# Side-chain requirements of a minibinder for a Leptospira prenyltransferase-like protein

Target sequence: MNYGSRDELLRAAQELFLERKRSKVALEKPLKEKEFEKFLYTSILPPVDLLIRTAGEQRLSNFLLWQSAYAELYFTDTLWPEFDKNSLVDSLKWYETRTRKFGGLTNG

Starting binder sequence: QNFFNWPFPGSGSVYLRASDGEIEFEEDEPIPESFIEYLRELLEKLKDVLGKNVEIYAQRLKDGEYATLIRSSSGRHYLLLFRQ

The predicted pose of the binder on its target:
Amino acid sequence: MNYGSRDELLRAAQELFLERKRSKVALEKPLKEKEFEKFLYTSILPPVDLLIRTAGEQRLSNFLLWQSAYAELYFTDTLWPEFDKNSLVDSLKWYETRTRKFGGLTNG
Amino acid sequence: QNFFNWPFPGSGSVYLRASDGEIEFEEDEPIPESFIEYLRELLEKLKDVLGKNVEIYAQRLKDGEYATLIRSSSGRHYLLLFRQ
Repeated sequence: MNYGSRDELLRAAQELFLERKRSKVALEKPLKEKEFEKFLYTSILPPVDLLIRTAGEQRLSNFLLWQSAYAELYFTDTLWPEFDKNSLVDSLKWYETRTRKFGGLTNG
Repeated sequence: QNFFNWPFPGSGSVYLRASDGEIEFEEDEPIPESFIEYLRELLEKLKDVLGKNVEIYAQRLKDGEYATLIRSSSGRHYLLLFRQ
């Protein structure tokens, strides 16, 4: 079975509910992001910082939807064999510049 | 202990770690040699930009896409979605 983010989220919600039942936590208690994130496959990893999509596609392909909620998005028409390592390095340098720009006053 | 923890279900996965030149593979599904070689070259370049402890996870998706998660030495994560 291949990974699908929507299935991951549904599974995490079910597991959270089952854990609350086992631990006798009130089911009506509001959910918190950190509590929910414990049940994701990536629970020990930080969120995605930069998403790069090649081949002219502008979609997430049902991959890491929750984890990418605040990611910077970089789209290119280049196919993966032609998206060389210099292209990738340039996109990462671009990302680092954006992070410094937005890490303070520019978002304010 | 394995430096990579690849938690995703599915086929066609590979793990690469650059910190000491070690490259590890999971053998459950083939990923094309051309893509693996591309990831090795990328890893060499990423050490200069992202630091010595760069990790790469890659998995083939069912519709001909590749999902590649890169973790920098500072712990930042970059997701690359490649389509042929």

The target was a di-trans,poly-cis-decaprenylcistransferase-like protein from Leptospira. Its site centred on an exposed strand, Leu50 to Arg53, flanked by Phe63 and Leu64 on one side and Trp80 and Leu88 on the other, with Arg53, Glu57 and Arg59 forming a charged patch. The 84-residue binder paired its fourth strand with this edge and laid its helix near target Trp80 and Lys85.

All structures and effects on binding were computed, not measured. Each variant was built on and compared with the reference, the best design up to that point.

## The third and fourth strands and adjoining loops

Leu69Phe/Gly75Ile/Phe82Pro gave a predicted loss. Binder Leu69 and Gly75 had only grazed target Val48 and Pro46, whereas Phe82 had rested on target Thr54 and Trp80. The variant could not be placed reliably. Proline lacks a backbone NH and may have distorted the pairing strand, but its effect was not isolated.

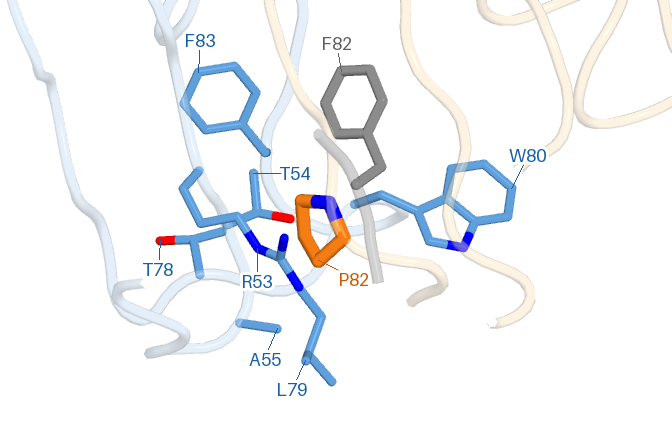
Phe82Pro is overlaid on the reference pose near target Thr54, Trp80 and Phe83, with the old side chain gray, the new one orange and target residues blue. The close-ups each come from a single predicted structure, whose polar contacts are dashed; the description keeps to bonds found in a majority of the models.

With Ile70Arg, predicted affinity fell sharply. The isoleucine, in the binder's third strand, had made only marginal contact with target Leu88, and no dependable complex emerged. A long, charged side chain was probably ill suited to these nonpolar surroundings.

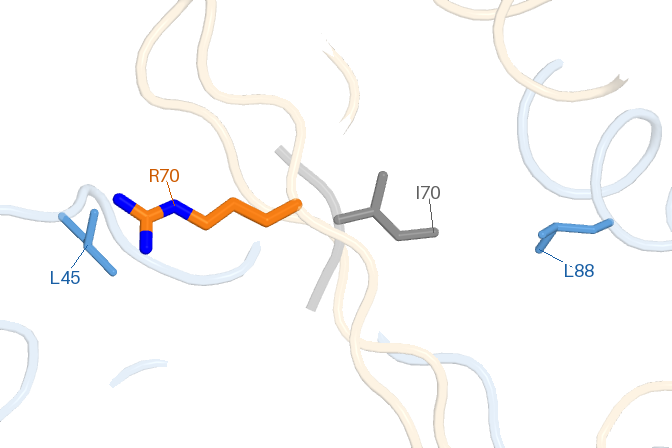
Ile70Arg is overlaid on the reference pose, with target Leu45 and Leu88.

Ile70Asn also came out behind in the prediction, though less severely, and its placement was uncertain. Since both polar replacements lost ground despite so little target contact, the isoleucine may have supported the binder's own fold.

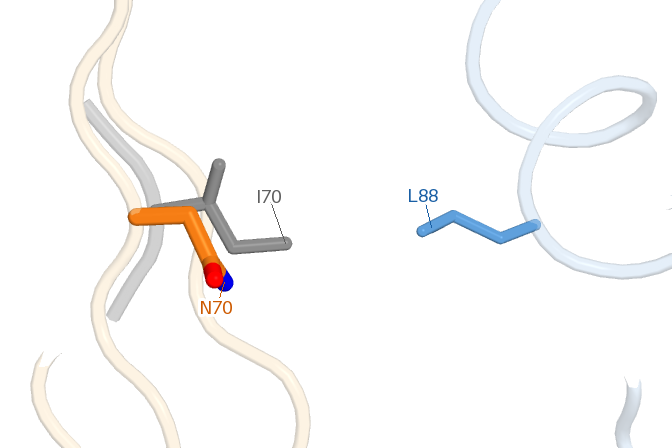
Ile70Asn is shown with target Leu88.

Asp63Asn left predicted affinity essentially unchanged. Neither side chain at this binder loop position held a steady target contact. Small shifts elsewhere, including loss of the salt bridge from binder Glu65 to target Arg59, had little net effect.

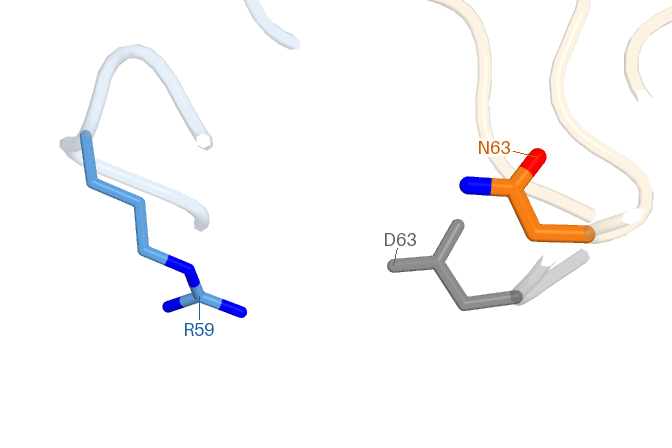
Asp63Asn is shown with target Arg59.

Ala67Asp produced a large predicted loss. The alanine, in the third strand, had lain against target Phe63. The variant had no trustworthy pose, plausibly because a carboxylate pressed against that ring would shed water without gaining a polar partner.

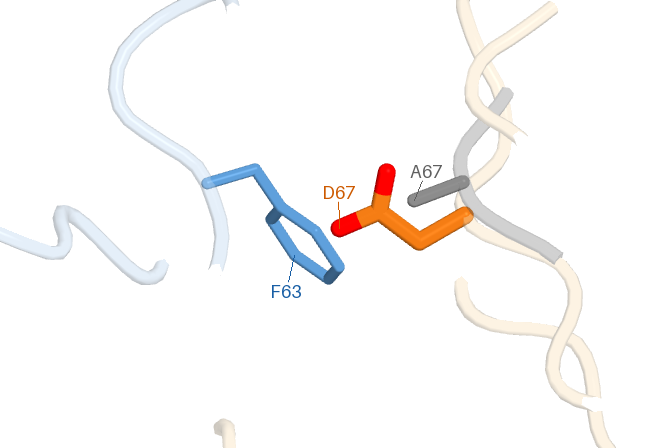
Ala67Asp is overlaid on the reference pose beside target Phe63.

Pro9Val/Leu50Met/Glu65Gln fell far behind in the prediction. Binder Pro9 had contacted target Tyr3 and Tyr41, and binder Leu50 had brushed target Leu92. Glu65 had formed salt bridges with target Arg53 and Arg59 and a hydrogen bond with Ser61. Removing its charge was a possible cause, although the variant's position was unresolved and the mutations could not be separated.

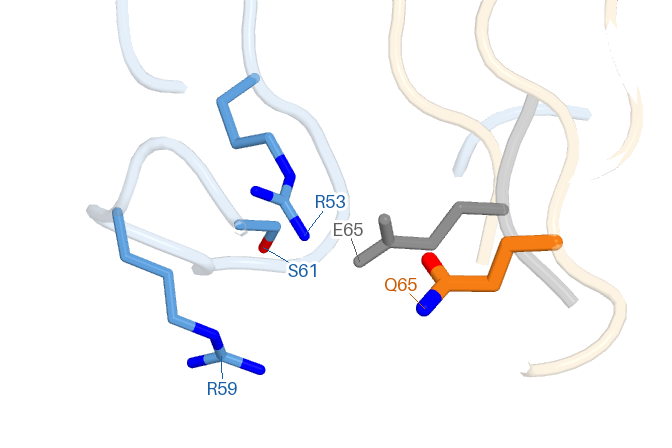
Glu65Gln is shown with target Arg53, Arg59 and Ser61.

Predicted affinity dropped steeply with Leu69Glu. The third-strand leucine had only skimmed target Val48, and the variant yielded no reliable complex. An acid was presumably costly in this hydrophobic neighbourhood, whether to the interface or to the binder's fold.

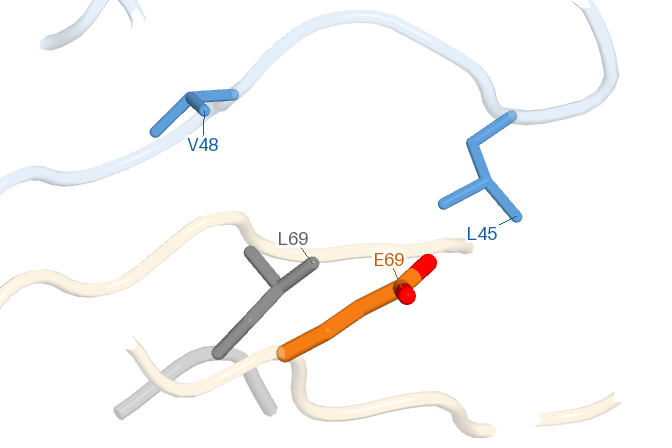
Leu69Glu is overlaid on the reference pose, with target Leu45 and Val48.

## The helix and the first strand

Glu41Arg gave a predicted gain and became the reference. Neither residue at this position of the binder's helix contacted the target steadily. Elsewhere, binder Val49 gained packing on target Lys85 and binder Phe8 exchanged target Tyr41 for Phe63, while the fourth strand lost some packing. These shifts did not clearly explain the gain.

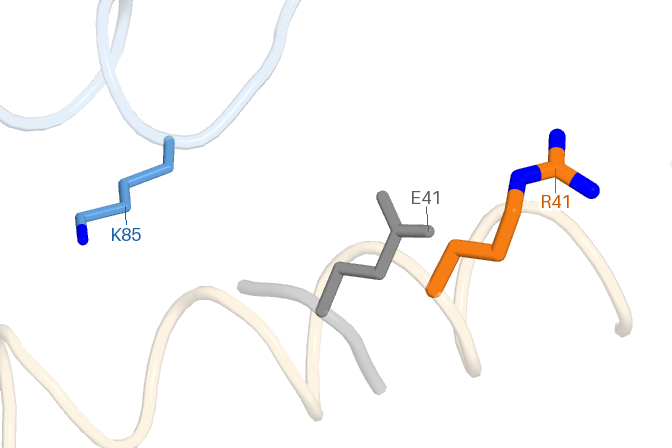
Glu41Arg is shown with target Lys85.

Ser13Phe made no appreciable difference to the prediction. Like the serine, the new ring on the binder's first strand found no lasting partner on the target.

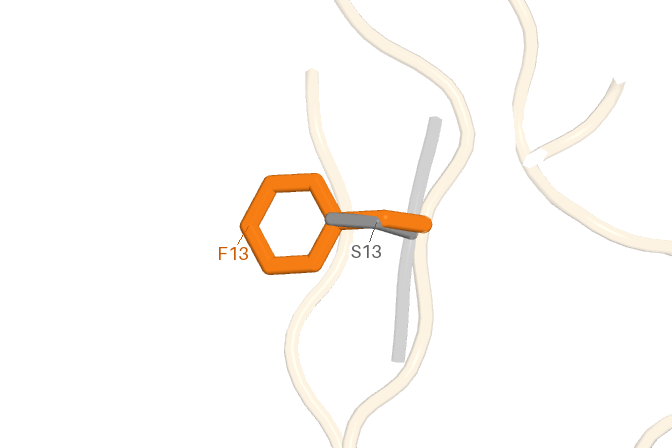
Ser13Phe is shown with no target residue close enough to be drawn.

## The charged patch and the paired strand

Pro9Asp/Glu65Asp/Leu81Phe came out level with the reference in the prediction. Binder position 9 lost its packing on target Tyr41. The shorter Asp65 kept the salt bridges to target Arg53 and Arg59 but no longer bonded to Ser61. Binder Phe81 preserved the backbone pairing and the packing on target Leu51 and Arg53, while trading Leu60 for Ser61 and Phe63, which suggested room for a larger hydrophobe.

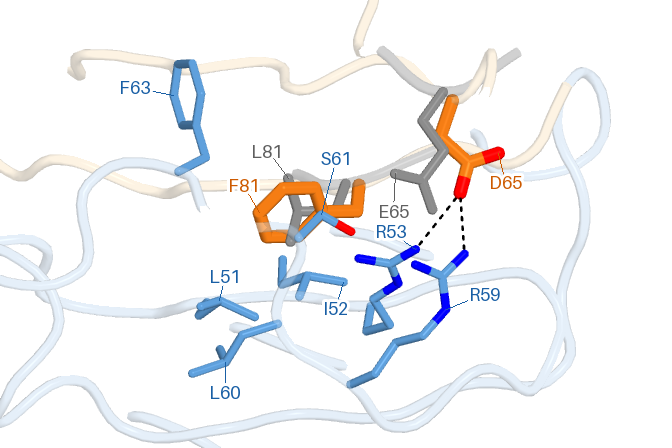
Leu81Phe and Glu65Asp are shown with target Leu51, Arg53, Arg59, Leu60, Ser61 and Phe63.

Glu65Gln alone caused a large predicted loss and left the binder's placement in doubt. Glutamine is close to glutamate in size but cannot form salt bridges, so the result pointed to the value of ion pairing with the target's charged patch, here through Arg53 and Arg59.

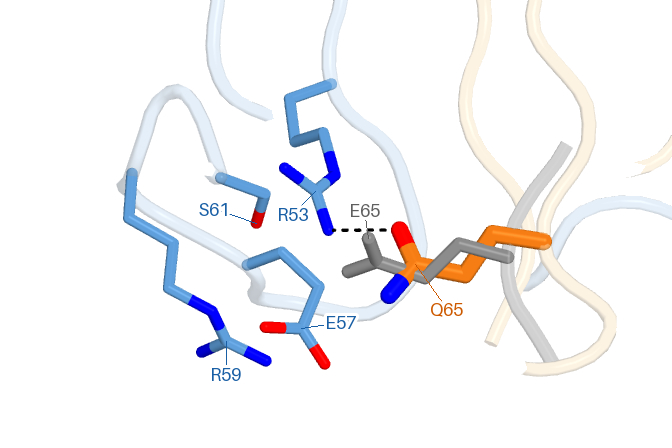
Glu65Gln is shown with target Arg53, Glu57, Arg59 and Ser61.

For Phe8Tyr/Pro9Leu/Leu80Arg, predicted affinity fell heavily. In the binder's loop, Phe8 had packed against target Tyr3, Thr42, Phe63 and Leu64, and Pro9 against Tyr41. Binder Leu80, in the paired strand, had met target Ile52 and Phe83. No credible pose was found. Burying arginine there was a likely penalty, although the loop mutations may have contributed.

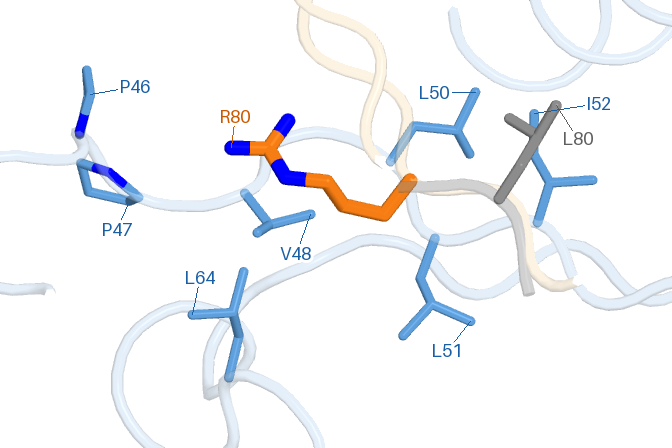
Leu80Arg is overlaid on the reference pose, with target Leu50, Leu51 and Ile52 among the surrounding residues.

Phe8Leu/Leu79Asp/Phe82Arg likewise finished far behind in the prediction, without a settled binding mode. Binder Leu79 had covered target Leu51 and Phe63, and Phe82 had lain on target Thr54, Trp80 and Phe83. Placing charges on these largely nonpolar surfaces probably hurt, but neither change was separated from the loss of the ring at binder position 8.

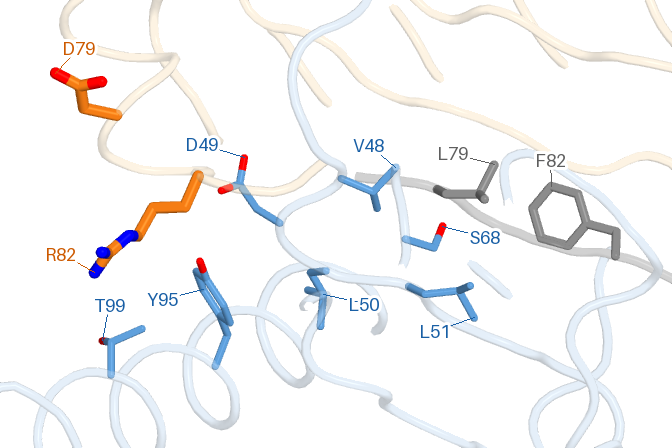
Leu79Asp and Phe82Arg are overlaid on the reference pose, with target Val48, Leu50 and Leu51 among the residues drawn.

Glu65Lys/His77Val/Arg83Ser left predicted affinity about where it was. Binder Lys65 sat near the like charges of target Arg53 and Arg59 but formed a salt bridge with Glu57. Binder Arg83 had bridged to that glutamate while crowding the same arginines; serine hydrogen-bonded to it instead. Binder Val77 kept the strand pairing and added packing on target Val48. Position 65 therefore did not have to be acidic, perhaps because lysine found another ionic partner and the accompanying mutations compensated.

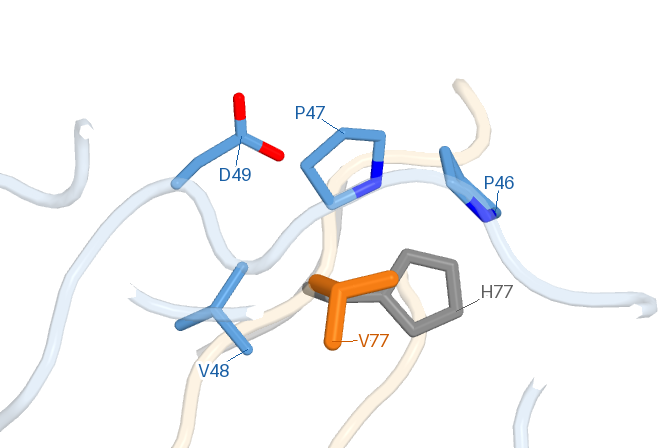
His77Val is shown with target Pro46, Pro47, Val48 and Asp49.

## The Trp80 surface and peripheral loops

Lys45Leu came out ahead in the prediction and was carried forward. The lysine, on the binder's helix, had packed against target Lys85. Leucine kept that contact and added target Trp80 and Asp84, while binder Arg41 now hydrogen-bonded to the backbone of target Trp80 and Pro81. Some contacts were lost elsewhere, but replacing a like charge with a hydrophobe plausibly let the helix seat better.

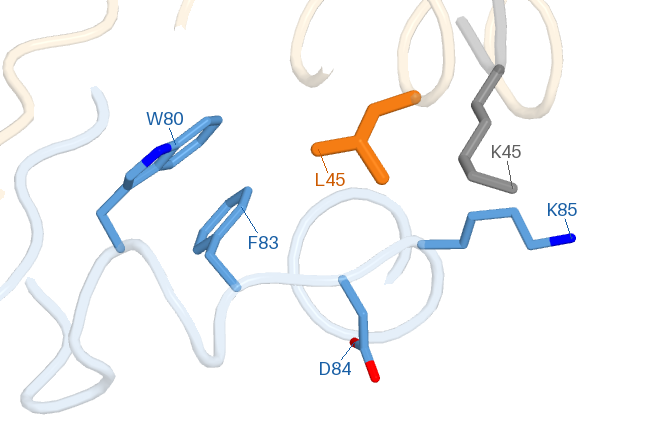
Lys45Leu is shown with target Trp80, Phe83, Asp84 and Lys85.

Ser19Lys was neutral in the prediction. This binder loop position had no stable target contact before or after, although the salt bridge from binder Asp48 to target Lys85 disappeared.

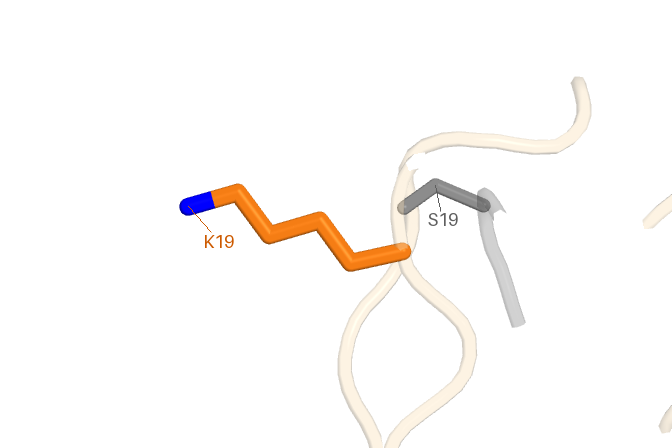
Ser19Lys is shown with no target residue within drawing range.

Predicted affinity rose with Ser11Pro/Lys62Glu/Phe82Asn, which became the reference. Binder Pro11 lightly touched target Met1 and Asn2, and position 62 still had no steady partner. Binder Asn82 retained target Thr54 and Trp80 but lost Phe83. Elsewhere, binder Trp6 and Gln59 gained packing on target Leu64 and Phe63, respectively, while binder Leu45 left Trp80. No single mutation could be credited, though a ring at position 82 was evidently dispensable in this combination.

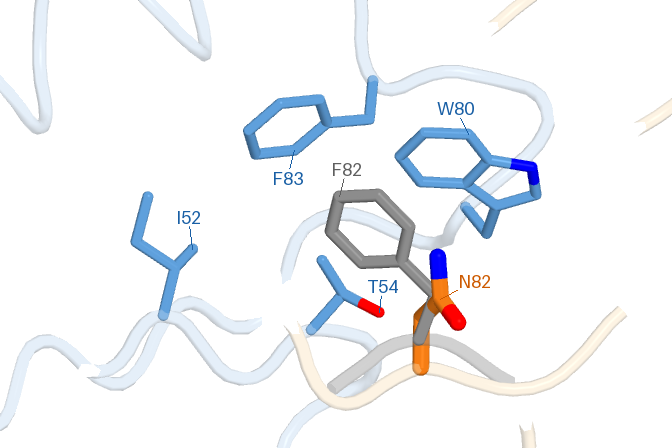
Phe82Asn is shown with target Ile52, Thr54, Trp80 and Phe83.

## The whole interface

The best design carried Ser11Pro/Glu41Arg/Lys45Leu/Lys62Glu/Phe82Asn. It showed a large predicted gain over the start, with a confidently modelled interface.

Final binder sequence: QNFFNWPFPGPGSVYLRASDGEIEFEEDEPIPESFIEYLRRLLELLKDVLGKNVEIYAQRLEDGEYATLIRSSSGRHYLLLNRQ

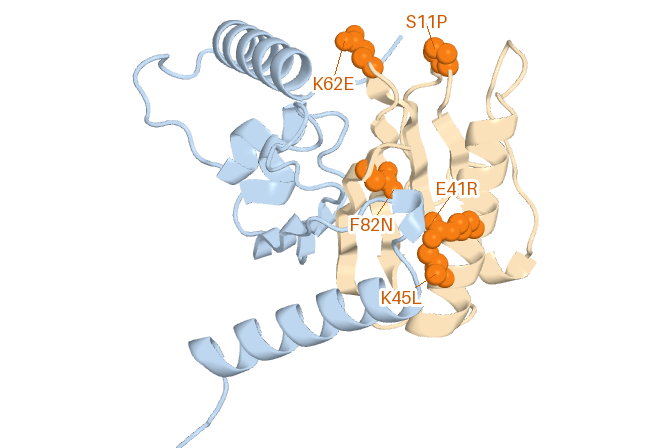
The final complex is shown with the target pale blue, the binder pale orange and side chains that differ from the start as orange spheres.

The predictions favored a binder that paired residues 77 to 81 with the target's exposed strand, with hydrophobic side chains at 79, 80 and 81 covering target Leu51, Ile52 and Phe63. Beside this strand, they favored alanine at binder position 67 and aliphatic residues at 69 and 70. On the binder's helix, they preferred Leu45 against target Asp84 and Lys85, and Arg41, which ultimately bonded to the backbone around target Trp80. Binder position 65 fared best with a charge able to pair with the target's charged patch, most simply an acid facing Arg53 and Arg59. Aromatic residues in the binder's N-terminal loop covered target Tyr41 and Leu64, though their contacts shifted between models.

The mutations to avoid, according to the predictions, were acids at binder positions 67 and 69, polar residues at 70 and glutamine at 65. Charges at 79 and 80, and proline or arginine at 82, were also suspect, but were tested only in combination.